# Fitting an antibody to a basic surface on a Cro/CI regulator

Lysine and arginine pose a double chemical problem: each carries a positive charge on a long, partly nonpolar stalk, so a binder can pair with the tip, pack along the side, or do both. The site considered here presents several such residues on helices and an adjoining loop. It belongs to a Cro/CI family transcriptional regulator from Pseudomonadota, and the binder is an antibody Fv.

Target: MNLLEYMKPLSREELEDFAARCKTSAGQIKQVAYGHRRASAALAIDIDRETKGAVSCDQLRPDIDWAYLRSRQPSAA

Starting design: VH: QVQLVQSGAEVKKPGASVKVSCKASGYTFTDNFIHWVRQAPGQGLEWMGYIDPEIDAAKYNEKFKGKATMTSDTSASTAYMELSSLRSDDTAVYYCARVDFDDDNMRMYWGQGTTVTVSS VL: DIVMTQSPSTLSASVGDRVTITCKASQSIHNVLAWYQQKPGKAPKLLISDATDLASGVPSRFSGSGSGTEFTLTISSLQPDDFATYFCQQEMGLPWTFGQGTKLEIK

Folding the sequences together gives this model.
Amino acid sequence: MNLLEYMKPLSREELEDFAARCKTSAGQIKQVAYGHRRASAALAIDIDRETKGAVSCDQLRPDIDWAYLRSRQPSAA
Amino acid sequence: QVQLVQSGAEVKKPGASVKVSCKASGYTFTDNFIHWVRQAPGQGLEWMGYIDPEIDAAKYNEKFKGKATMTSDTSASTAYMELSSLRSDDTAVYYCARVDFDDDNMRMYWGQGTTVTVSS
Amino acid sequence: DIVMTQSPSTLSASVGDRVTITCKASQSIHNVLAWYQQKPGKAPKLLISDATDLASGVPSRFSGSGSGTEFTLTISSLQPDDFATYFCQQEMGLPWTFGQGTKLEIK
Repeated sequence: MNLLEYMKPLSREELEDFAARCKTSAGQIKQVAYGHRRASAALAIDIDRETKGAVSCDQLRPDIDWAYLRSRQPSAA
Repeated sequence: QVQLVQSGAEVKKPGASVKVSCKASGYTFTDNFIHWVRQAPGQGLEWMGYIDPEIDAAKYNEKFKGKATMTSDTSASTAYMELSSLRSDDTAVYYCARVDFDDDNMRMYWGQGTTVTVSS
Repeated sequence: DIVMTQSPSTLSASVGDRVTITCKASQSIHNVLAWYQQKPGKAPKLLISDATDLASGVPSRFSGSGSGTEFTLTISSLQPDDFATYFCQQEMGLPWTFGQGTKLEIK
């Protein structure tokens, strides 16, 4: 699912809570969701985590070589 | 204040190309996409795509792939759209636009438009 | 592509009239719909976002309603400045698409 599909069913309070958990504002979530701003890599990861993968960082930042980063993953701590 | 200033009108013959510029000011150029929208005479608006100036990468409406090439020059705070192999049905006004949200209020900033006329 | 269909294509009205313009989406777009006003030789001007949210500086005589597939722009008391062309736009899916426009003319 894309970010816009994920956020539209949310109430205003739920969207604000989601944005805070992503360390950003509801306005920034809307900017990314409506396709007016690119998510930072950090934001893309936070959205992936907070949606439990429903909105993937791969989708938000297809320009980043996530496969390479995953292949270089250090040993689990 | 946010401002988008486009290059002047162009008259071209079929088969030529044209490059329209959109110079941005009043904000950090790489913070937002620049969208391109066209309007043929007496017609509605068509979204053509956007350029992401942070990485100089474009997303195109499938209809305009191969016709339009969108780029940016961060040092000049300028977005460009080049149209190739011009035909008479490419005659239109071409707008650049930037969208922002202030809290829940959507804000639109449009360039003044660039008229491209293609005539044989 | 999500097709946006406006009605009517042309509307003749007098100052003081209440006018209504309708926009229909080919599939649900939730409330992800904007309304624009455009005058000849000018760029479009945003009137309403998210179907109902009035843009800054837009007179309160403009209002929007609807969700899902059917949306309405209403001008409660038409003023001389309101004679223009109006477009709806969806941002729910790529490519973003506009309605074909409604030209509002002086009767």

Every structure and binding outcome described here is a computed prediction, not a measurement. Numbering is sequential along each chain. Binder residues are marked VH or VL, and unmarked residues belong to the target. Each round modifies the incumbent, the best design so far.

## The loop contacts and acidic partners

Round 1 combines VH p.Asp31Glu/p.Phe33Tyr/p.Phe101Ile with VL p.Trp96Leu. Initially, the VH Asp31 backbone hydrogen-bonds to Arg37, and VH Phe33 lies along the Gly35–Arg38 loop. VH Phe101 meets Lys30, Gln31 and Tyr34, while VL Trp96 covers Gly35 and His36.

Predicted binding is about the same, so the starting design stays. The VH replacements preserve their contacts and VH Ile101 adds a backbone hydrogen bond to Gln31, but VL Leu96 loses touch with the target.

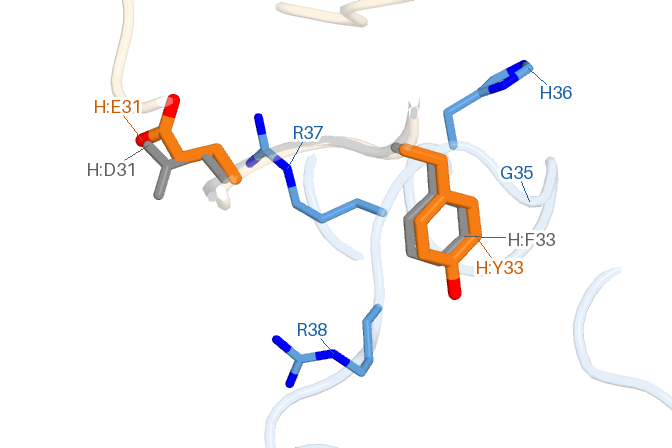
VH p.Asp31Glu/p.Phe33Tyr beside Gly35–Arg38, with old side chains gray, new ones orange and target residues blue. Dashes in these pictures mark polar contacts in a single prediction; the discussion ignores those that don't recur across predictions.

Round 2 makes VH p.Asp52Asn and VL p.Asp50Asn/p.Glu91Ala. VH Asp52 forms a salt bridge with Arg38, VL Asp50 pairs with Lys8 and Lys30 and hydrogen-bonds to Tyr34, and VL Glu91 hydrogen-bonds to His36.

The set is predicted to impair binding severely and is discarded. The antibody can no longer be placed reliably. Removing three carboxylates probably spoils the charge match with this basic surface, though their separate contributions are unknown.

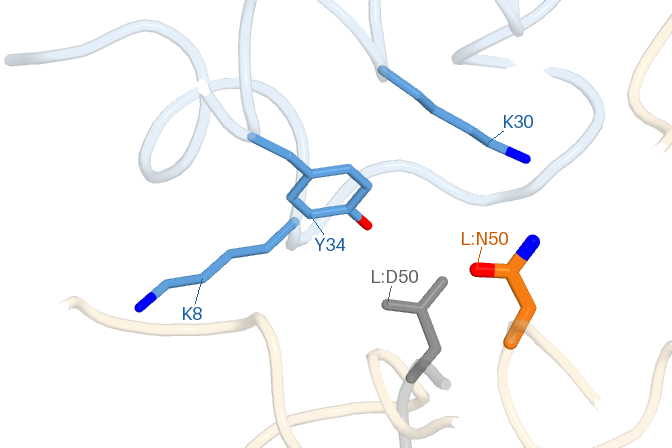
VL p.Asp50Asn with target Lys8, Lys30 and Tyr34.

## CDR-H3 and its neighbors

Round 3 tests VH p.Met108Val, at a position with no lasting target contact. It is predicted to improve binding and gives a new incumbent. Valine also stays clear of the target, but the backbones of VH Val99 and VH Phe101 now hydrogen-bond to Gln31, replacing a bond from VH Asp100. The effect may be indirect, through the way CDR-H3 settles.

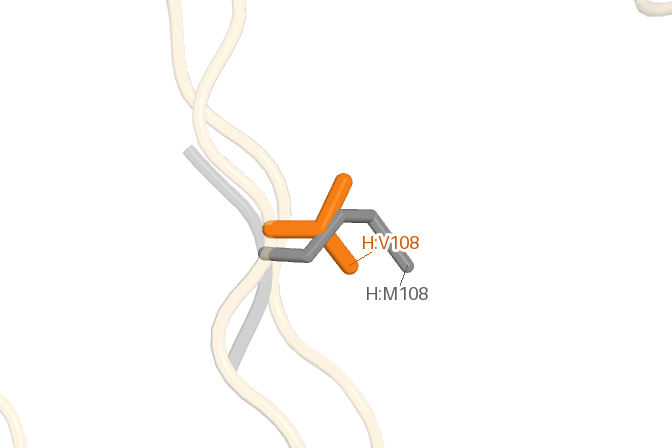
VH p.Met108Val, with no target residue near enough to draw.

In round 4, VH p.Asp100Glu lengthens an acid that now only grazes Gln31. Predicted binding hardly moves, and the incumbent stands. Despite its reach, glutamate finds no firmer contact.

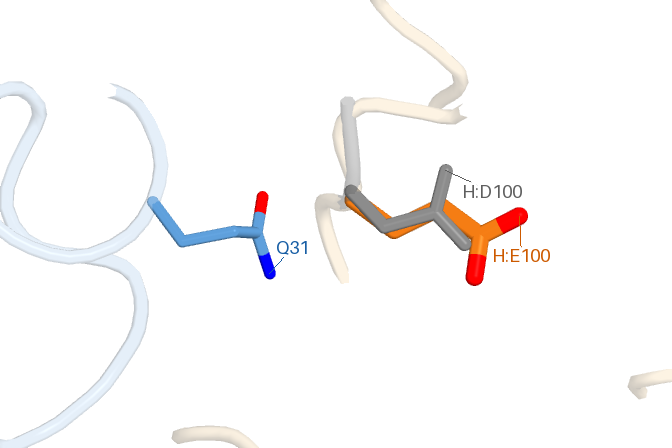
VH p.Asp100Glu near target Gln31.

Round 5 applies VH p.Phe33Tyr/p.Ile55Leu/p.Asp100Glu/p.Phe101Ile. In order, the old residues cover Gly35–Arg38, lean on Arg38, brush Gln31, and rest against Gly27, Lys30, Gln31 and Tyr34.

Together they are predicted to improve binding, and all four are carried forward. VH Tyr33 keeps the loop contacts, VH Leu55 reaches Asp63 as well as Arg38, and VH Glu54 joins the packing on Arg38. VH Ile101 gives up Gly27, and VH Val99 loses its bond to Gln31. Closer enclosure of Arg38 is a plausible cause, but no single substitution can take the credit.

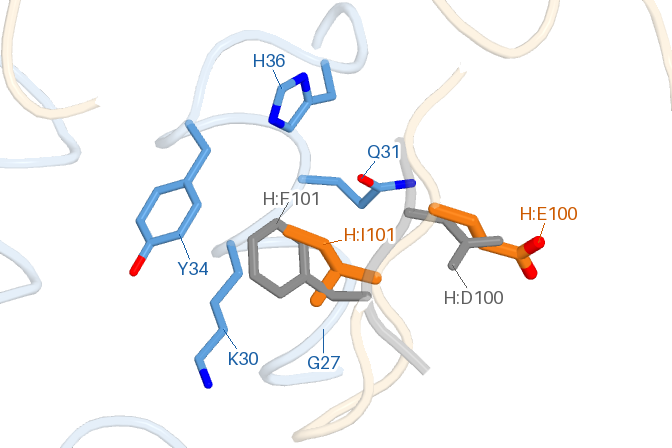
VH p.Asp100Glu/p.Phe101Ile among target Gly27, Lys30, Gln31, Tyr34 and His36.

## Around Lys8, Tyr34 and His36

Round 6 introduces VL p.Asn31Asp, where asparagine lies against Lys8 and hydrogen-bonds to it. Binding is predicted to be essentially unchanged, and asparagine stays. Aspartate makes a salt bridge instead, whose benefit may be offset by the cost of stripping water from a charge.

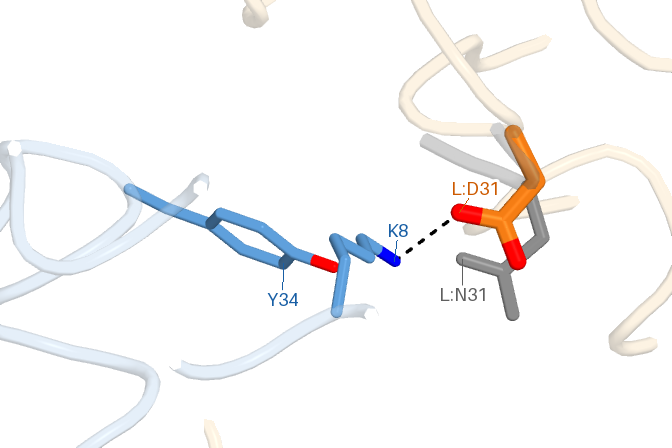
VL p.Asn31Asp with target Lys8 and Tyr34.

Round 7 isolates VL p.Trp96Leu, replacing a ring that touches His36. The prediction is neutral, leaving the incumbent in place. Leucine makes no persistent contact, which suggests that the tryptophan contributes little.

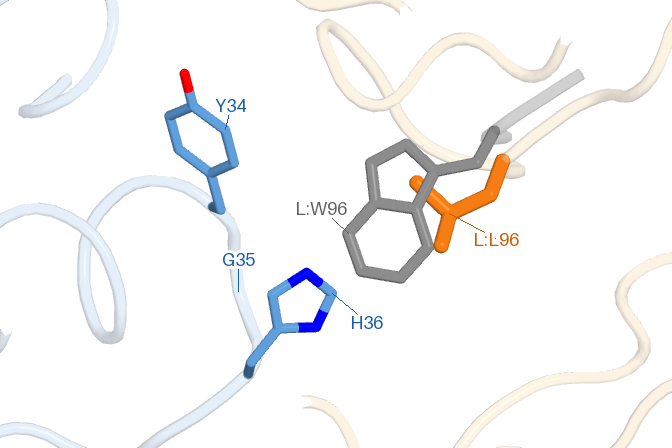
VL p.Trp96Leu near target Tyr34, Gly35 and His36.

Round 8 makes VH p.Met106Arg, where methionine rests on Tyr34. This is predicted to improve binding and is adopted. Arginine only skims Tyr34, but hydrogen bonds appear between the VH Val99 backbone and Gln31, and between VH Asp103 and the Gly27 backbone. Some contacts go, including the salt bridge from VH Asp104 to Lys30. A repositioned CDR-H3 seems a likelier explanation than any direct arginine contact.

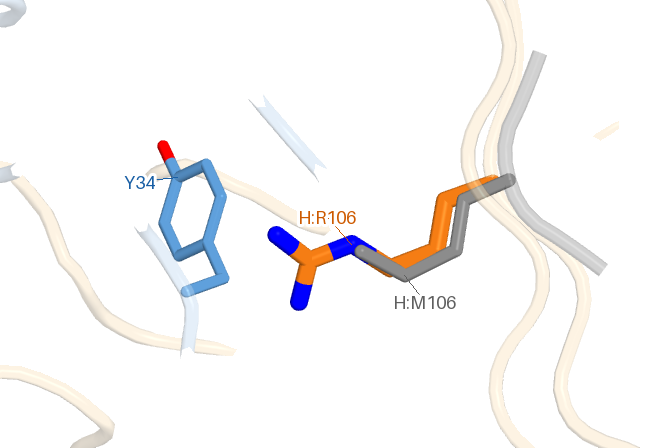
VH p.Met106Arg beside target Tyr34.

## The arginine pair and the rim

Round 9 brings VH p.Tyr33Gln/p.Leu55Glu/p.Asp104Glu. The tyrosine spans Gly35–Arg38, the leucine touches Arg38, and the aspartate pairs with Arg12.

The combination is predicted to impair binding greatly and is dropped. VH Gln33 touches only His36, and VH Glu104 loses Arg12. VH Glu55 gains a salt bridge to Arg38, but VH Asp52 loses its own, and VH Asn32 releases Arg37. The new ion pair apparently cannot offset these losses.

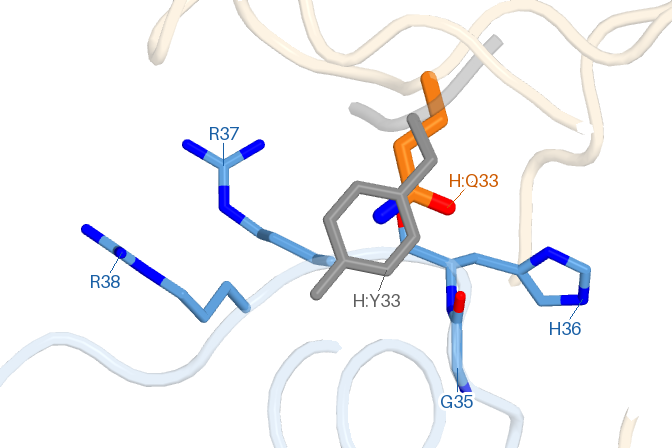
VH p.Tyr33Gln against target Gly35–Arg38.

Round 10 joins VH p.Ile101Phe to VL p.His30Ser/p.Met92Tyr/p.Trp96Ala. VH Ile101 contacts Lys30, Gln31 and Tyr34, VL His30 has no regular partner, VL Met92 touches Leu4, and VL Trp96 meets Gly35 and His36.

These substitutions are predicted to impair binding, so none is kept. VH Phe101 lacks the backbone bond to Gln31, VL Tyr92 still meets Leu4, and VL Ala96 falls short of the loop. Hydrogen bonds from VH Asn32 and VH Asp103 also vanish, perhaps outweighing new salt bridges to Arg37 and Lys30.

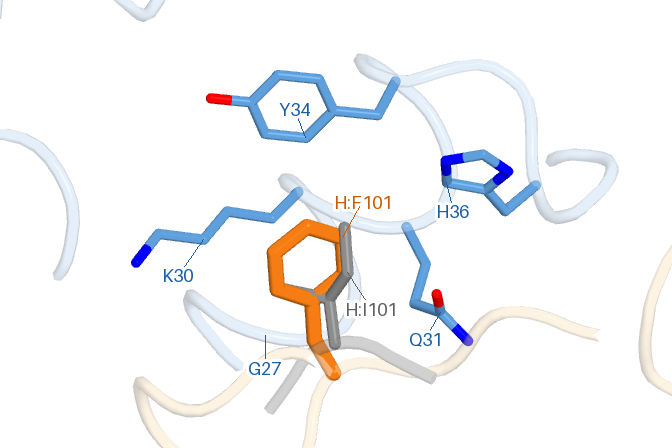
VH p.Ile101Phe with target Gly27, Lys30, Gln31, Tyr34 and His36.

Round 11 makes VH p.Asp31Glu/p.Tyr50His and VL p.His30Ile. VH Asp31 bonds to Arg37 through its backbone, VH Tyr50 just reaches Gly35, and VL His30 remains unengaged.

The trio is predicted to improve binding and enters the incumbent. Both VH positions keep their contacts, while VL Ile30 now packs against Lys8. Covering the lysine's nonpolar stalk may help, although that substitution is not tested alone.

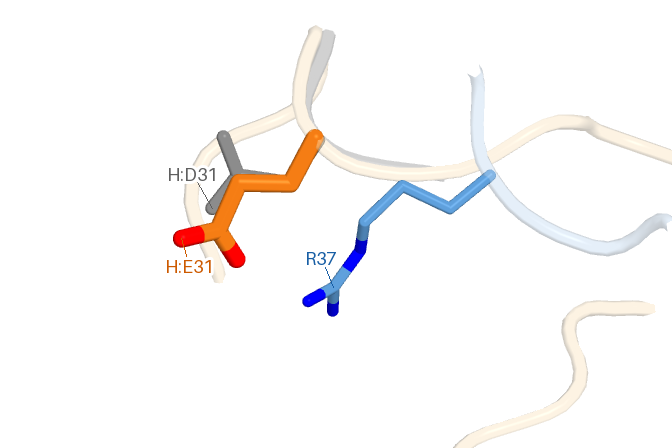
VH p.Asp31Glu beside target Arg37.

Round 12 combines VH p.Asp102Thr with VL p.Asn31Asp/p.Asp53Asn/p.Trp96Leu. VH Asp102 brushes Gly27 and Lys30, VL Asn31 bonds to Lys8, VL Asp53 has no stable contact, and VL Trp96 covers Gly35 and His36.

No appreciable change in binding is predicted, and the incumbent holds. VL Asp31 again pairs with Lys8, and VL Leu96 again disengages. The two acids removed had no firm partners, which may explain the contrast with round 2.

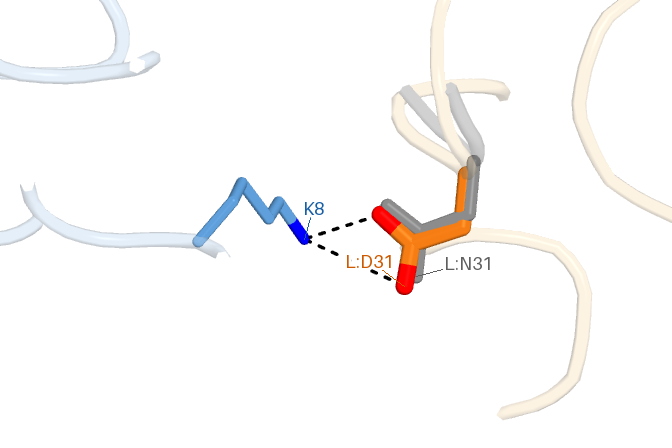
VL p.Asn31Asp beside target Lys8.

Round 13 tests VH p.Asp52Glu/p.Val99Ser/p.Asp103Thr with VL p.Ile30Gln. VH Asp52 pairs with Arg38, VH Val99 contacts Gln31 and His36, VH Asp103 bonds to Gly27 and Lys30, and VL Ile30 covers Lys8.

This set is predicted to impair binding sharply and is rejected. VH Glu52 retains the salt bridge, and VH Ser99 hydrogen-bonds to His36 instead of Gln31. VH Thr103 loses the Gly27 bond, while VL Gln30 only grazes Glu5 and Lys8. A looser fit to the helices may be responsible, but the causes cannot be separated.

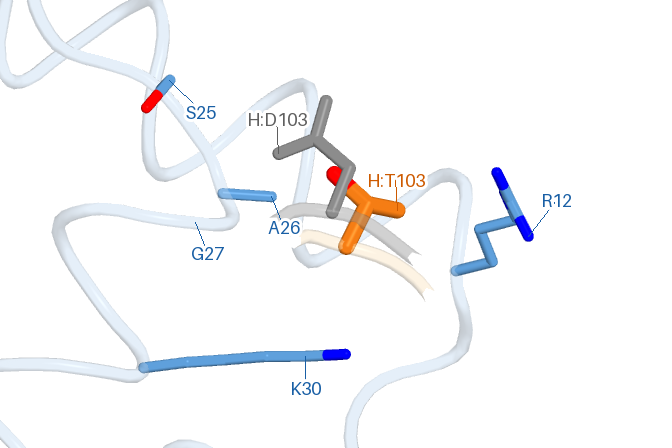
VH p.Asp103Thr near target Arg12, Ser25, Ala26, Gly27 and Lys30.

## Side chains facing Tyr34 through Arg38

Round 14 makes VH p.Arg106Ile; in the current incumbent, the arginine lies against Tyr34. Predicted binding stays level, and arginine is retained. Isoleucine has no sustained contact, so neither the positive charge nor this packing appears essential.

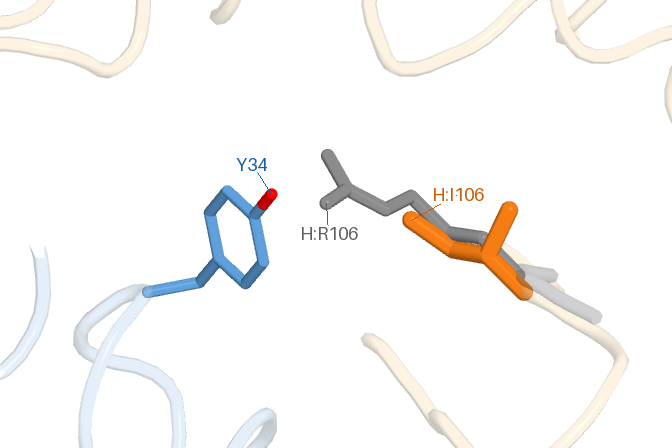
VH p.Arg106Ile near target Tyr34.

In round 15, VH p.Tyr33Asp replaces the ring spanning Gly35–Arg38 with a short acid. It is predicted to impair binding severely, and tyrosine stays. Aspartate preserves the backbone-to-backbone bond with His36 but packs against that residue alone. VH Asn32 loses its bond to Arg37, and VH Asp52 and VH Glu54 stop packing on Arg38. Even beside two arginines, negative charge seems unable to replace the ring's broad surface.

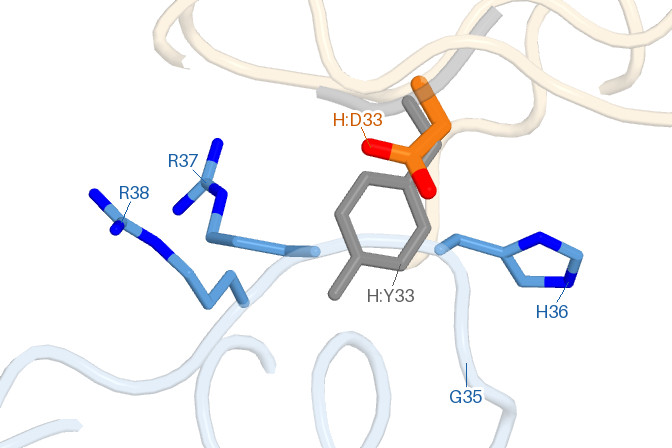
VH p.Tyr33Asp against target Gly35–Arg38.

Round 16 shortens a hydrogen-bond partner of His36 through VL p.Glu91Asp. Binding is predicted to remain similar, and the incumbent continues. Aspartate merely brushes Leu4, Tyr34 and His36, suggesting that the bond is dispensable, at least while the charge remains.

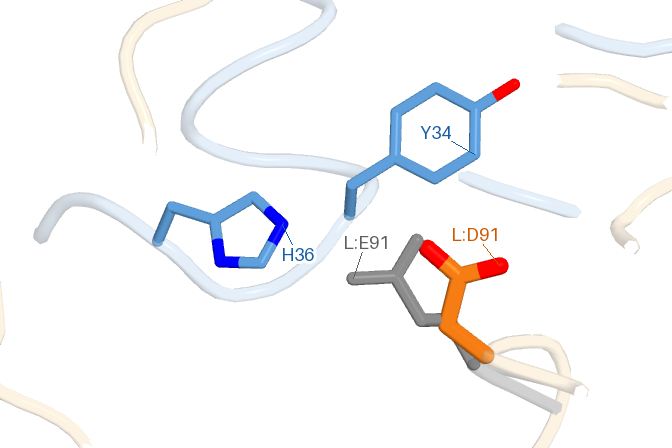
VL p.Glu91Asp with target Tyr34 and His36.

Round 17 tests VH p.Tyr33Gln alone, again replacing the ring along Gly35–Arg38. The substitution is predicted to impair binding and is not kept. Glutamine holds the His36 backbone bond, packs on His36 and Arg37, and hydrogen-bonds to the Arg37 backbone, but loses Gly35 and Arg38. This partial coverage may explain why it costs less than aspartate.

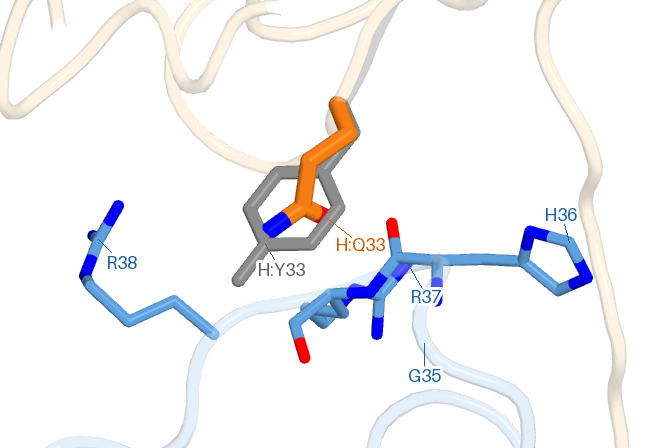
VH p.Tyr33Gln beside target Gly35, His36, Arg37 and Arg38.

## The whole interface

The best design is the incumbent from round 11, predicted to bind far better than the start. It carries VH p.Asp31Glu/p.Phe33Tyr/p.Tyr50His/p.Ile55Leu/p.Asp100Glu/p.Phe101Ile/p.Met106Arg/p.Met108Val and VL p.His30Ile, and its interface is modelled with confidence.

Final design: VH: QVQLVQSGAEVKKPGASVKVSCKASGYTFTENYIHWVRQAPGQGLEWMGHIDPELDAAKYNEKFKGKATMTSDTSASTAYMELSSLRSDDTAVYYCARVEIDDDNRRVYWGQGTTVTVSS VL: DIVMTQSPSTLSASVGDRVTITCKASQSIINVLAWYQQKPGKAPKLLISDATDLASGVPSRFSGSGSGTEFTLTISSLQPDDFATYFCQQEMGLPWTFGQGTKLEIK

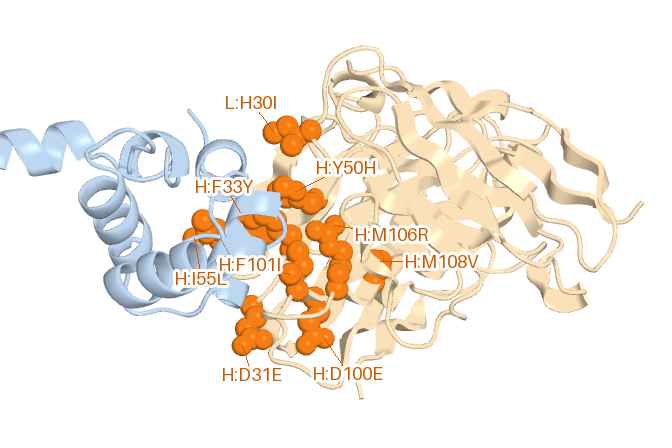
The final complex, with the target pale blue, the binder pale orange and side chains that differ from the start as orange spheres.

The predictions favor an aromatic ring at VH 33, laid along Gly35–Arg38; this is the preference best supported by single substitutions. They also favor keeping acids with definite partners: VH Asp52 at Arg38, VL Asp50 at Lys8, VH Asp104 at Arg12 and VH Asp103 at the Gly27 backbone. Aliphatic packing accompanies these, with VH Leu55 on Arg38, VL Ile30 on Lys8, and VH Ile101 against Lys30, Gln31 and Tyr34. The evidence for both groups comes from combined substitutions.

In CDR-H3, valine at VH 108 and arginine at VH 106 are favored over methionine, probably through loop placement, and isoleucine serves about equally at VH 106. Adding a salt bridge at VL 31 brings no predicted gain, while VL 96 tolerates leucine. The changes to avoid are replacing the VH 33 ring with a smaller polar side chain, neutralizing several engaged acids together, and trading established packing and hydrogen bonds for new ion pairs.